Researcher: The target is a DsrE family protein from Chloroflexota. The site is mostly helical, with neighbouring loops and a little strand, and the binder is an antibody Fv.

Target: MGQVMIHLSRGKEDVERATLAFVVANAGLTAGQDSTILLTLDAVWLATQGYTDGMQASDFAPLSNVISGFIANGGKVWVCGACAKPRAIDASHLIEGATMVGAVAAVEALVGGAQTLSF

Starting design: VH: QVQLQQSGPRLVRPSQTLSLTCAISGDSVSNRTRFWSWIRQSPSRGLEWLGRTLVRSSISNYYAVSVKSRITVNPDTSRNQFTLQLNSVTPEDTALYYCARRRPGIDLSFYFDYWGQGTLVTVSS VL: QSALTQPASVSGSPGQSITISCTGTSSDIGGYDFVSWYQQHPDKAPKVLLYDVSKRASGVSSRFSGSKSGNTASLTISGLQAEDQADYHCSSYAKNQEIVFGGGTKLTVL

Modelled complex:
């Protein structure tokens, strides 16, 4: 039983990187794997309501569409709580399908066999 | 060729449980890229999505808010089918019930590509 | 009551173009590009025409096209034919991971 965890630490400062991370996470779903994207540092903003409006890397779909497609297809978006708190982001600010998590959840997924790529 | 074949009673009394089965051929209910769904149709509300089941590392079910307290959708891997149970039915639950498949595509496709033949269920005394 | 609003009926003559609207909110059509359209002939199950707003399903004529603006999606059928007489349903992904449908539109070809 396969499990993919994609880690993304960049947000609007690198729209192409953020978009590719979600594209790869979504490819896990189309391959029949469980797929989670873990957002850390400034990437946590990507899971806040309205933040990705207008974000689009050249030759990619709009980032909001890629994120929405990932969630609609059963992908999990995990938001680092330790990163969100200094940014004054709490659960009420998150898009539907995003979950605030602590480091223990990520470690448990890796110990449970999740394979990871970092962006 | 994928086919969805529905079965179940066509008359249910108010307050009872409506139970329907959707048997799958040409695909697997445990396919990790398939969302197995129930949708109903009535003249007053048109098509109405009720819920779906997805079998991956665990079973993931989502239900429409309007029926969430009364509905269960269960996959049955041994029989390659999935079921709908809707508790405490009223005449408002009278409808033509469909099972349907949705799958994610590489390009994030979002539509129901195969449908069962439909089962008209009447809720009446 | 359907979550998405469609006109109850629309009519056109053979060869004409017609457009069927589907209006929702920022929580469905306005917030996502996951709109699909289904054709349903009497006593048949729905059959997908368009998905992801404007993409045609396999085997669907290029006479069928889709678009959206704001909270409203549109299905346009050009070169109307007698066989197009059917019910048409829109659907969208919605907030809270639900899927919502319109109430349906009966197209009459005169």
């Amino acid at each position: 039983m396969g499990q993919v965890m994609i880690h993304l630490s960049r947000g609007k400062e690198d729209v192409e990187r953020a978009t590719l991370a979600f594209v790869v996470a979504n490819a896990g779903l189309t391959a029949g794997q469980d797929s989670t994207i873990l957002l850390t540092l400034d990437a946590v903003w990507l899971a806040t309501q309205g933040y990705t409006d207008g974000m689009q890397a050249s030759d990619f779909a709009p980032l909001s569409n890629v994120i929405s497609g990932f969630i609609a297809n059963g992908g999990k978006v995990w938001v680092c709580g330790a990163c969100a708190k200094p940014r004054a982001i709490d659960a009420s600010h998150l898009i539907e399908g995003a979950t605030m998590v602590g480091a223990v959840a990520a470690v448990e997924a890796l110990v449970g066999g999740a394979q990871t790529l970092s962006f | 060729q994928v086919q969805l074949q529905q079965s179940g009673p066509r008359l249910v009394r108010p307050s009872q449980t409506l139970s329907l089965t959707c048997a799958i051929s040409g695909d697997s209910v445990s396919n990790r890229t398939r969302f197995w769904s129930w949708i109903r149709q009535s003249p007053s509300r048109g098509l109405e999505w009720l819920g779906r089941t997805l079998v991956r590392s665990s079973i993931s079910n989502y239900y429409a808010v309007s029926v969430k307290s009364r509905i269960t959708v269960n996959p049955d891997t041994s029989r390659n089918q999935f079921t709908l149970q809707l508790n405490s039915v009223t005449p408002e639950d009278t409808a033509l019930y469909y099972c349907a498949r949705r799958r994610p595509g590489i390009d994030l496709s979002f539509y129901f590509d195969y449908w069962g033949q439909g089962t008209l269920v009447t809720v009446s005394s | 009551q359907s979550a998405l609003t469609q006109p109850a009926s629309v009519s056109g003559s053979p060869g004409q173009s017609i457009t069927i609207s589907c209006t929702g909110t920022s929580s469905d059509i306005g917030g996502y590009d996951f709109v699909s359209w289904y054709q349903q002939h009497p006593d048949k199950a729905p059959k997908v025409l368009l998905y992801d707003v404007s993409k045609r399903a396999s085997g669907v004529s290029s006479r069928f096209s889709g678009s959206k603006s704001g909270n409203t999606a549109s299905l346009t059928i050009s070169g109307l034919q007698a066989e197009d007489q059917a019910d048409y349903h829109c659907s969208s992904y919605a907030k809270n991971q639900e899927i919502v449908f319109g109430g349906g539109t009966k197209l009459t070809v005169l």

Modeller: Every structure and outcome here is computed, not measured. Binder residues are marked HC or LC for heavy or light chain, numbered sequentially along each; unmarked residues are the target's. Each mutant is compared with the reference, the best design so far.

Researcher: Would you expect HC arginine 32 to glutamine, HC phenylalanine 35 to methionine and LC aspartate 33 to serine to destabilise the complex?

Modeller: Yes, it is likely much destabilised. In the reference, HC Arg32 forms a salt bridge with Asp34, HC Phe35 rests against Asn73, and LC Asp33 hydrogen-bonds to Asn65. The mutant has no reliable pose, and no single edit can be blamed.

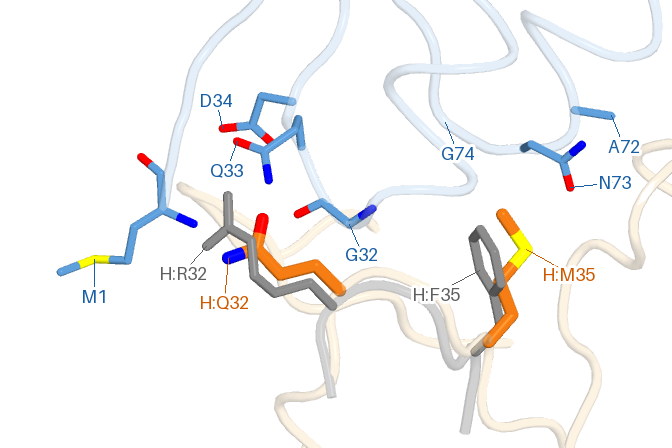
HC arginine 32 to glutamine and phenylalanine 35 to methionine near target Asp34 and Asn73, with old side chains gray, new ones orange and target residues blue. The close-ups each come from a single predicted structure, whose polar contacts are dashed; the text goes by what most predictions agree on, which may be fewer bonds.

Researcher: Does HC glycine 105 to alanine improve binding, or is it a liability?

Modeller: It improves predicted binding and is carried forward. Either residue only grazes Thr30, so alanine may act by restricting the loop. Elsewhere, HC Thr33 meets Thr30 and LC Gln97 bonds to the Ile71 backbone, while the HC Arg32 salt bridge goes.

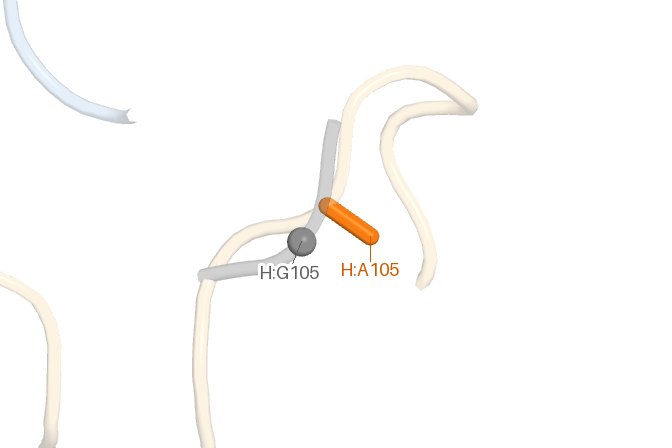
HC glycine 105 to alanine, with no target residue close enough to draw.

Researcher: Is HC phenylalanine 35 to isoleucine, with LC lysine 95 to glycine and LC glutamine 97 to asparagine, an improvement over the reference?

Modeller: No, a predicted step backward. HC Ile35 still touches Asn73, but LC Gly95 loses lysine's contact with Glu96, and the shorter LC Asn97 bonds to the backbone of Ala72 instead of Ile71. LC Asp33 also releases Asn65, suggesting a looser light chain grip.

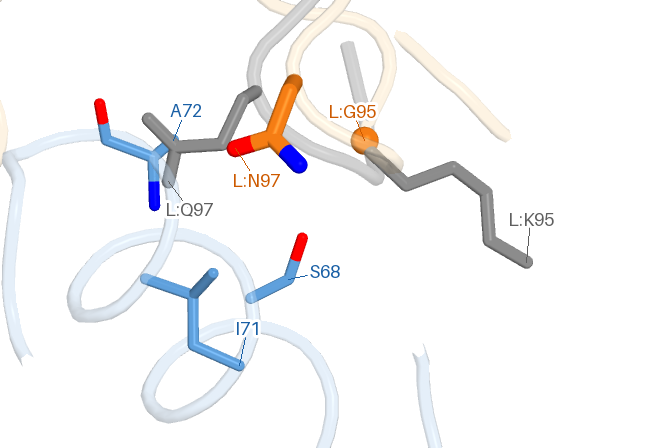
LC glutamine 97 to asparagine and lysine 95 to glycine near target Ser68, Ile71 and Ala72, with the old binder laid onto the new pose.

Researcher: Do HC serine 57 to glycine, LC aspartate 33 to leucine and LC tyrosine 93 to arginine weaken or strengthen the association?

Modeller: They are predicted to weaken it greatly. The original side chains hydrogen-bond to Asp34, Asn65 and Glu96 respectively. Glycine and leucine cannot make such bonds, though without a dependable pose that explanation is tentative.

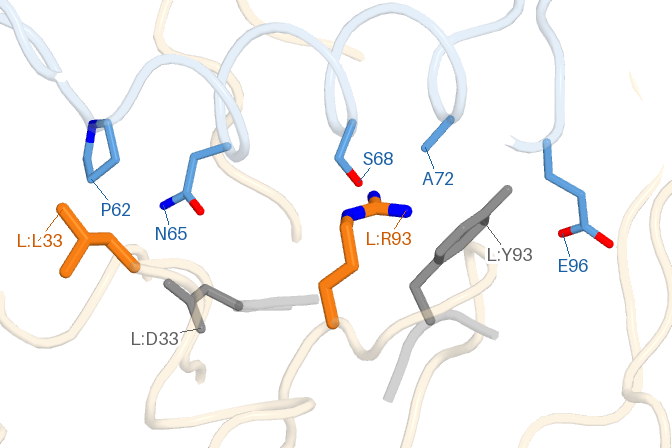
LC tyrosine 93 to arginine and aspartate 33 to leucine near target Asn65, Ala72 and Glu96.

Researcher: Would I regret ordering HC arginine 102 to glutamate, LC phenylalanine 34 to tyrosine and LC lysine 95 to valine together?

Modeller: Probably; predicted binding gets far worse, and the pose is uncertain. The edits reverse a charge near Ala72 and Asn73, add a hydroxyl to the ring against Ser68 and Gly69, and remove the lysine beside Glu96. Any could contribute.

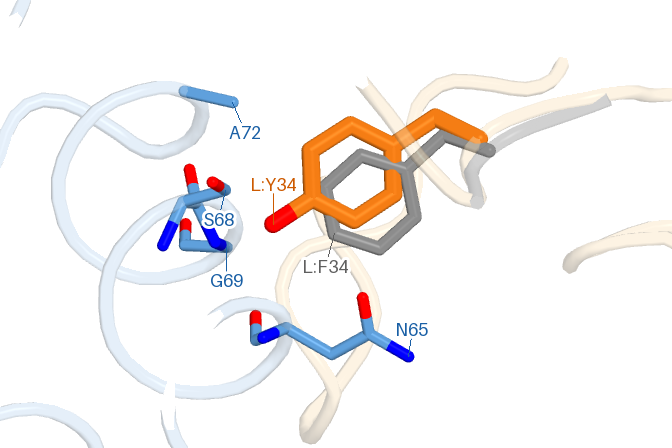
LC phenylalanine 34 to tyrosine near target Ser68 and Gly69, with the mutant laid onto the reference pose.

Researcher: Do HC arginine 56 to lysine, HC serine 57 to glycine and LC tyrosine 93 to phenylalanine enhance binding?

Modeller: No, expected binding falls sharply, with no convincing pose. HC Arg56 reaches Leu29 and the Asn73 backbone in the reference, which lysine may not reproduce. The other edits remove hydroxyls from residues bonding to Asp34 and Glu96.

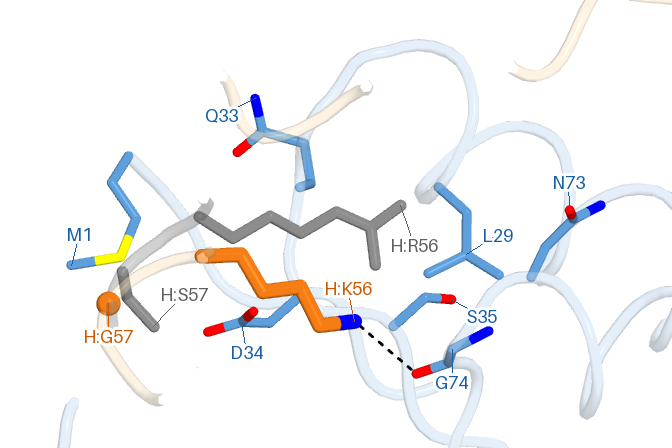
HC arginine 56 to lysine and serine 57 to glycine near target Leu29, Asp34 and Asn73.

Researcher: Would HC serine 57 to asparagine, HC isoleucine 106 to arginine and LC asparagine 96 to aspartate destabilise the complex?

Modeller: Yes, likely severely. The mutant cannot be placed with confidence. HC Asn57 might disturb serine's bond to Asp34, HC Arg106 might fit poorly near Thr30, and LC Asp96 might repel Glu96.

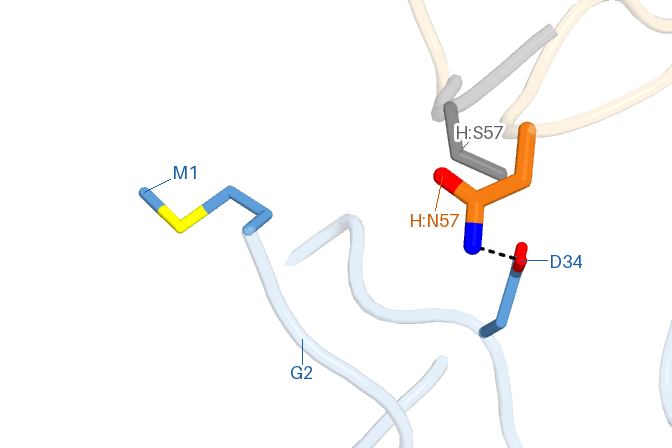
HC serine 57 to asparagine near target Met1 and Asp34.

Researcher: Do HC arginine 103 to glutamate, HC proline 104 to isoleucine and HC alanine 105 to threonine improve binding, or are they a liability?

Modeller: They greatly improve predicted binding, and all three join the reference. Where proline lies against Asn73 alone, HC Ile104 spans Leu29, Thr30 and Asn73. The HC Thr105 backbone bonds to Asn26, while HC Ile106 gains Ala27 and HC Leu108 gains Gly69. HC Glu103, like the arginine, makes no lasting contact. The loop seems to fit the helices better, but the credit cannot be divided.

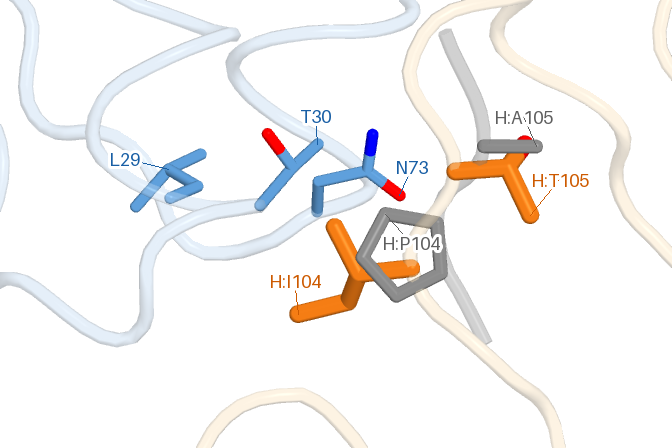
HC proline 104 to isoleucine and alanine 105 to threonine near target Leu29, Thr30 and Asn73.

Researcher: Is HC isoleucine 104 to proline, with HC leucine 108 to phenylalanine and LC tyrosine 93 to histidine, an improvement?

Modeller: No, it is modelled as a large step backward. HC Pro104 loses Leu29, and LC His93 trades contact with Ala72 for a bond to Ser68. HC Phe108 adds Asn26, apparently without making up for the lost nonpolar contacts.

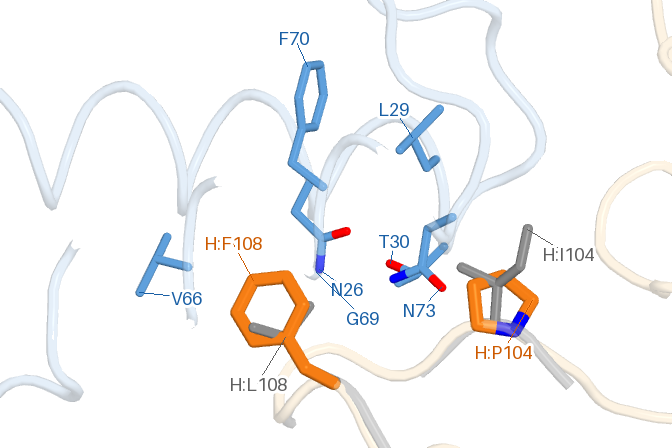
HC leucine 108 to phenylalanine and isoleucine 104 to proline near target Asn26, Leu29, Val66 and Asn73.

Researcher: Do HC phenylalanine 35 to tryptophan, HC arginine 56 to lysine and LC lysine 95 to arginine weaken or strengthen the association?

Modeller: They weaken it in the prediction. HC Trp35 keeps Asn73 and LC Arg95 keeps Glu96, but HC Lys56 shifts from Asp34 to Met1 and Gln33, and HC Thr105 loses its Asn26 bond. Even conservative edits can apparently unsettle the fit.

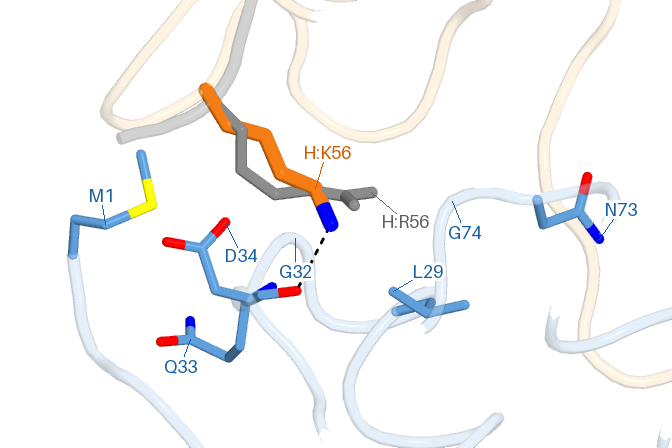
HC arginine 56 to lysine near target Met1, Gln33 and Asp34.

Researcher: Is HC isoleucine 104 to histidine something I'd regret ordering?

Modeller: Probably; computed binding is far worse. Histidine keeps isoleucine's neighbours and adds hydrogen bonds to Asn26, Thr30 and Asn73, yet HC Thr105 loses Asn26 and HC Ile106 loses Ala27. Burying a polar ring and disturbing the loop plausibly cost more than the new bonds repay.

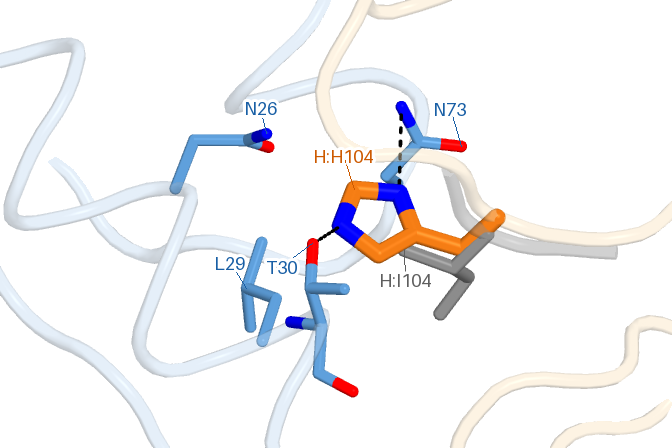
HC isoleucine 104 to histidine near target Asn26, Leu29, Thr30 and Asn73.

Researcher: Do HC arginine 32 to histidine, HC phenylalanine 35 to isoleucine and HC phenylalanine 110 to leucine enhance binding?

Modeller: Yes, predicted binding improves, making this the reference. HC His32 loses arginine's bond to the Gly32 backbone but adds contact with Met1. The smaller HC Ile35 and HC Leu110 retain Asn73 and Ala72, and HC Arg56 gains bonds to the Gln33 and Asn73 backbones. Less bulk may allow closer seating, though HC Ile35 also appears in a poorer mutant, so its own effect is unclear.

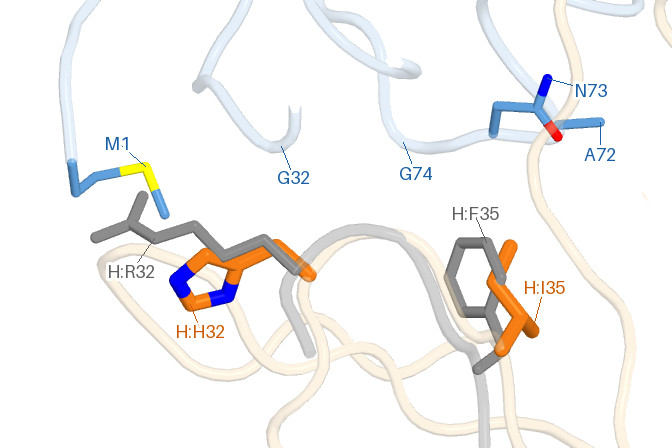
HC arginine 32 to histidine and phenylalanine 35 to isoleucine near target Met1, Gly32 and Asn73.

Researcher: Would you expect HC isoleucine 104 to lysine, LC aspartate 33 to leucine and LC asparagine 96 to histidine to destabilise the complex?

Modeller: Yes, it is likely destabilised. HC Lys104 keeps isoleucine's contacts and bonds to the Asn73 backbone, but puts a charge beside Leu29. LC Leu33 loses the side-chain bond to Asn65, and HC Arg56 ends up near the like-charged Lys76. These costs may outweigh LC His96 settling against Glu96.

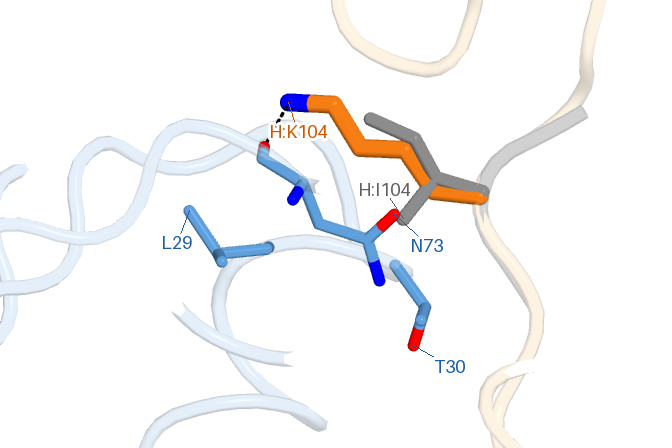
HC isoleucine 104 to lysine near target Leu29, Thr30 and Asn73.

Researcher: Do HC threonine 33 to isoleucine, LC glycine 31 to leucine and LC phenylalanine 34 to isoleucine improve binding, or are they a liability?

Modeller: They are a large predicted liability. The first two positions keep their contacts, but LC Ile34 only brushes Ser68, where the ring covers Asn65 and Gly69. Hydrogen bonds from LC Asp33 to Asn65 and HC Thr105 to Asn26 also go. The flat ring may suit the helix surface left open by Gly69.

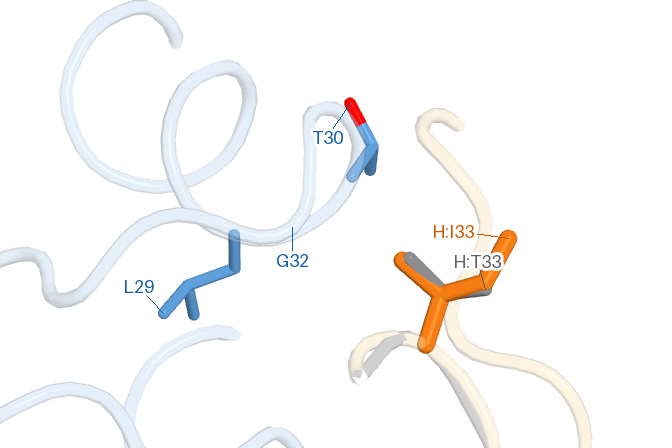
HC threonine 33 to isoleucine near target Leu29, Thr30 and Gly32.

Researcher: Which design ranks best overall?

Modeller: The one carrying HC His32, Ile35, Glu103, Ile104, Thr105 and Leu110, with LC unchanged. It is predicted to bind far better than the start, with a confidently modelled interface.

Final design: VH: QVQLQQSGPRLVRPSQTLSLTCAISGDSVSNHTRIWSWIRQSPSRGLEWLGRTLVRSSISNYYAVSVKSRITVNPDTSRNQFTLQLNSVTPEDTALYYCARREITIDLSLYFDYWGQGTLVTVSS VL: QSALTQPASVSGSPGQSITISCTGTSSDIGGYDFVSWYQQHPDKAPKVLLYDVSKRASGVSSRFSGSKSGNTASLTISGLQAEDQADYHCSSYAKNQEIVFGGGTKLTVL

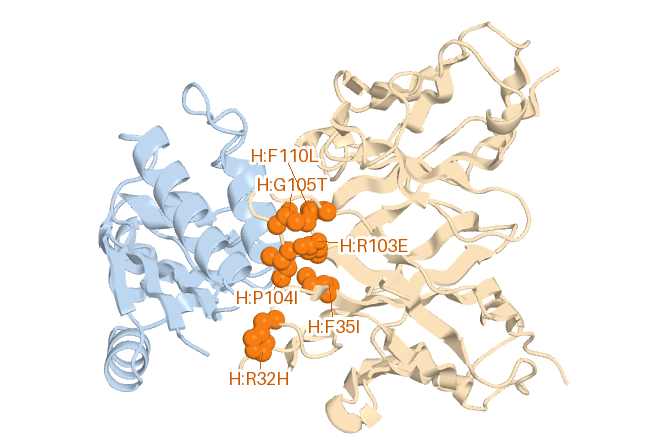
The whole final complex, target pale blue and binder pale orange, with side chains that differ from the start as orange spheres.

Researcher: What does this target want from a binder?

Modeller: The predictions favor aliphatic side chains against the helices: HC Ile104 across Leu29, Thr30 and Asn73, HC Ile106 on Ala27, HC Leu108 on Val66 and Gly69, and HC Leu110 on Ala72. Beside them, they favor aromatic LC Phe34 and LC Tyr93, plus hydrogen bonds from HC Arg56 and HC Arg102 around Asn73, HC Ser57 to Asp34, LC Asp33 to Asn65, and the HC Thr105 backbone to Asn26.

They disfavor stripping those polar partners or putting a polar or charged side chain at HC 104, even one that adds hydrogen bonds. Only alanine over glycine at HC 105 and isoleucine over histidine at HC 104 rest on single edits; the other preferences are inferred from combined edits and modelled contacts.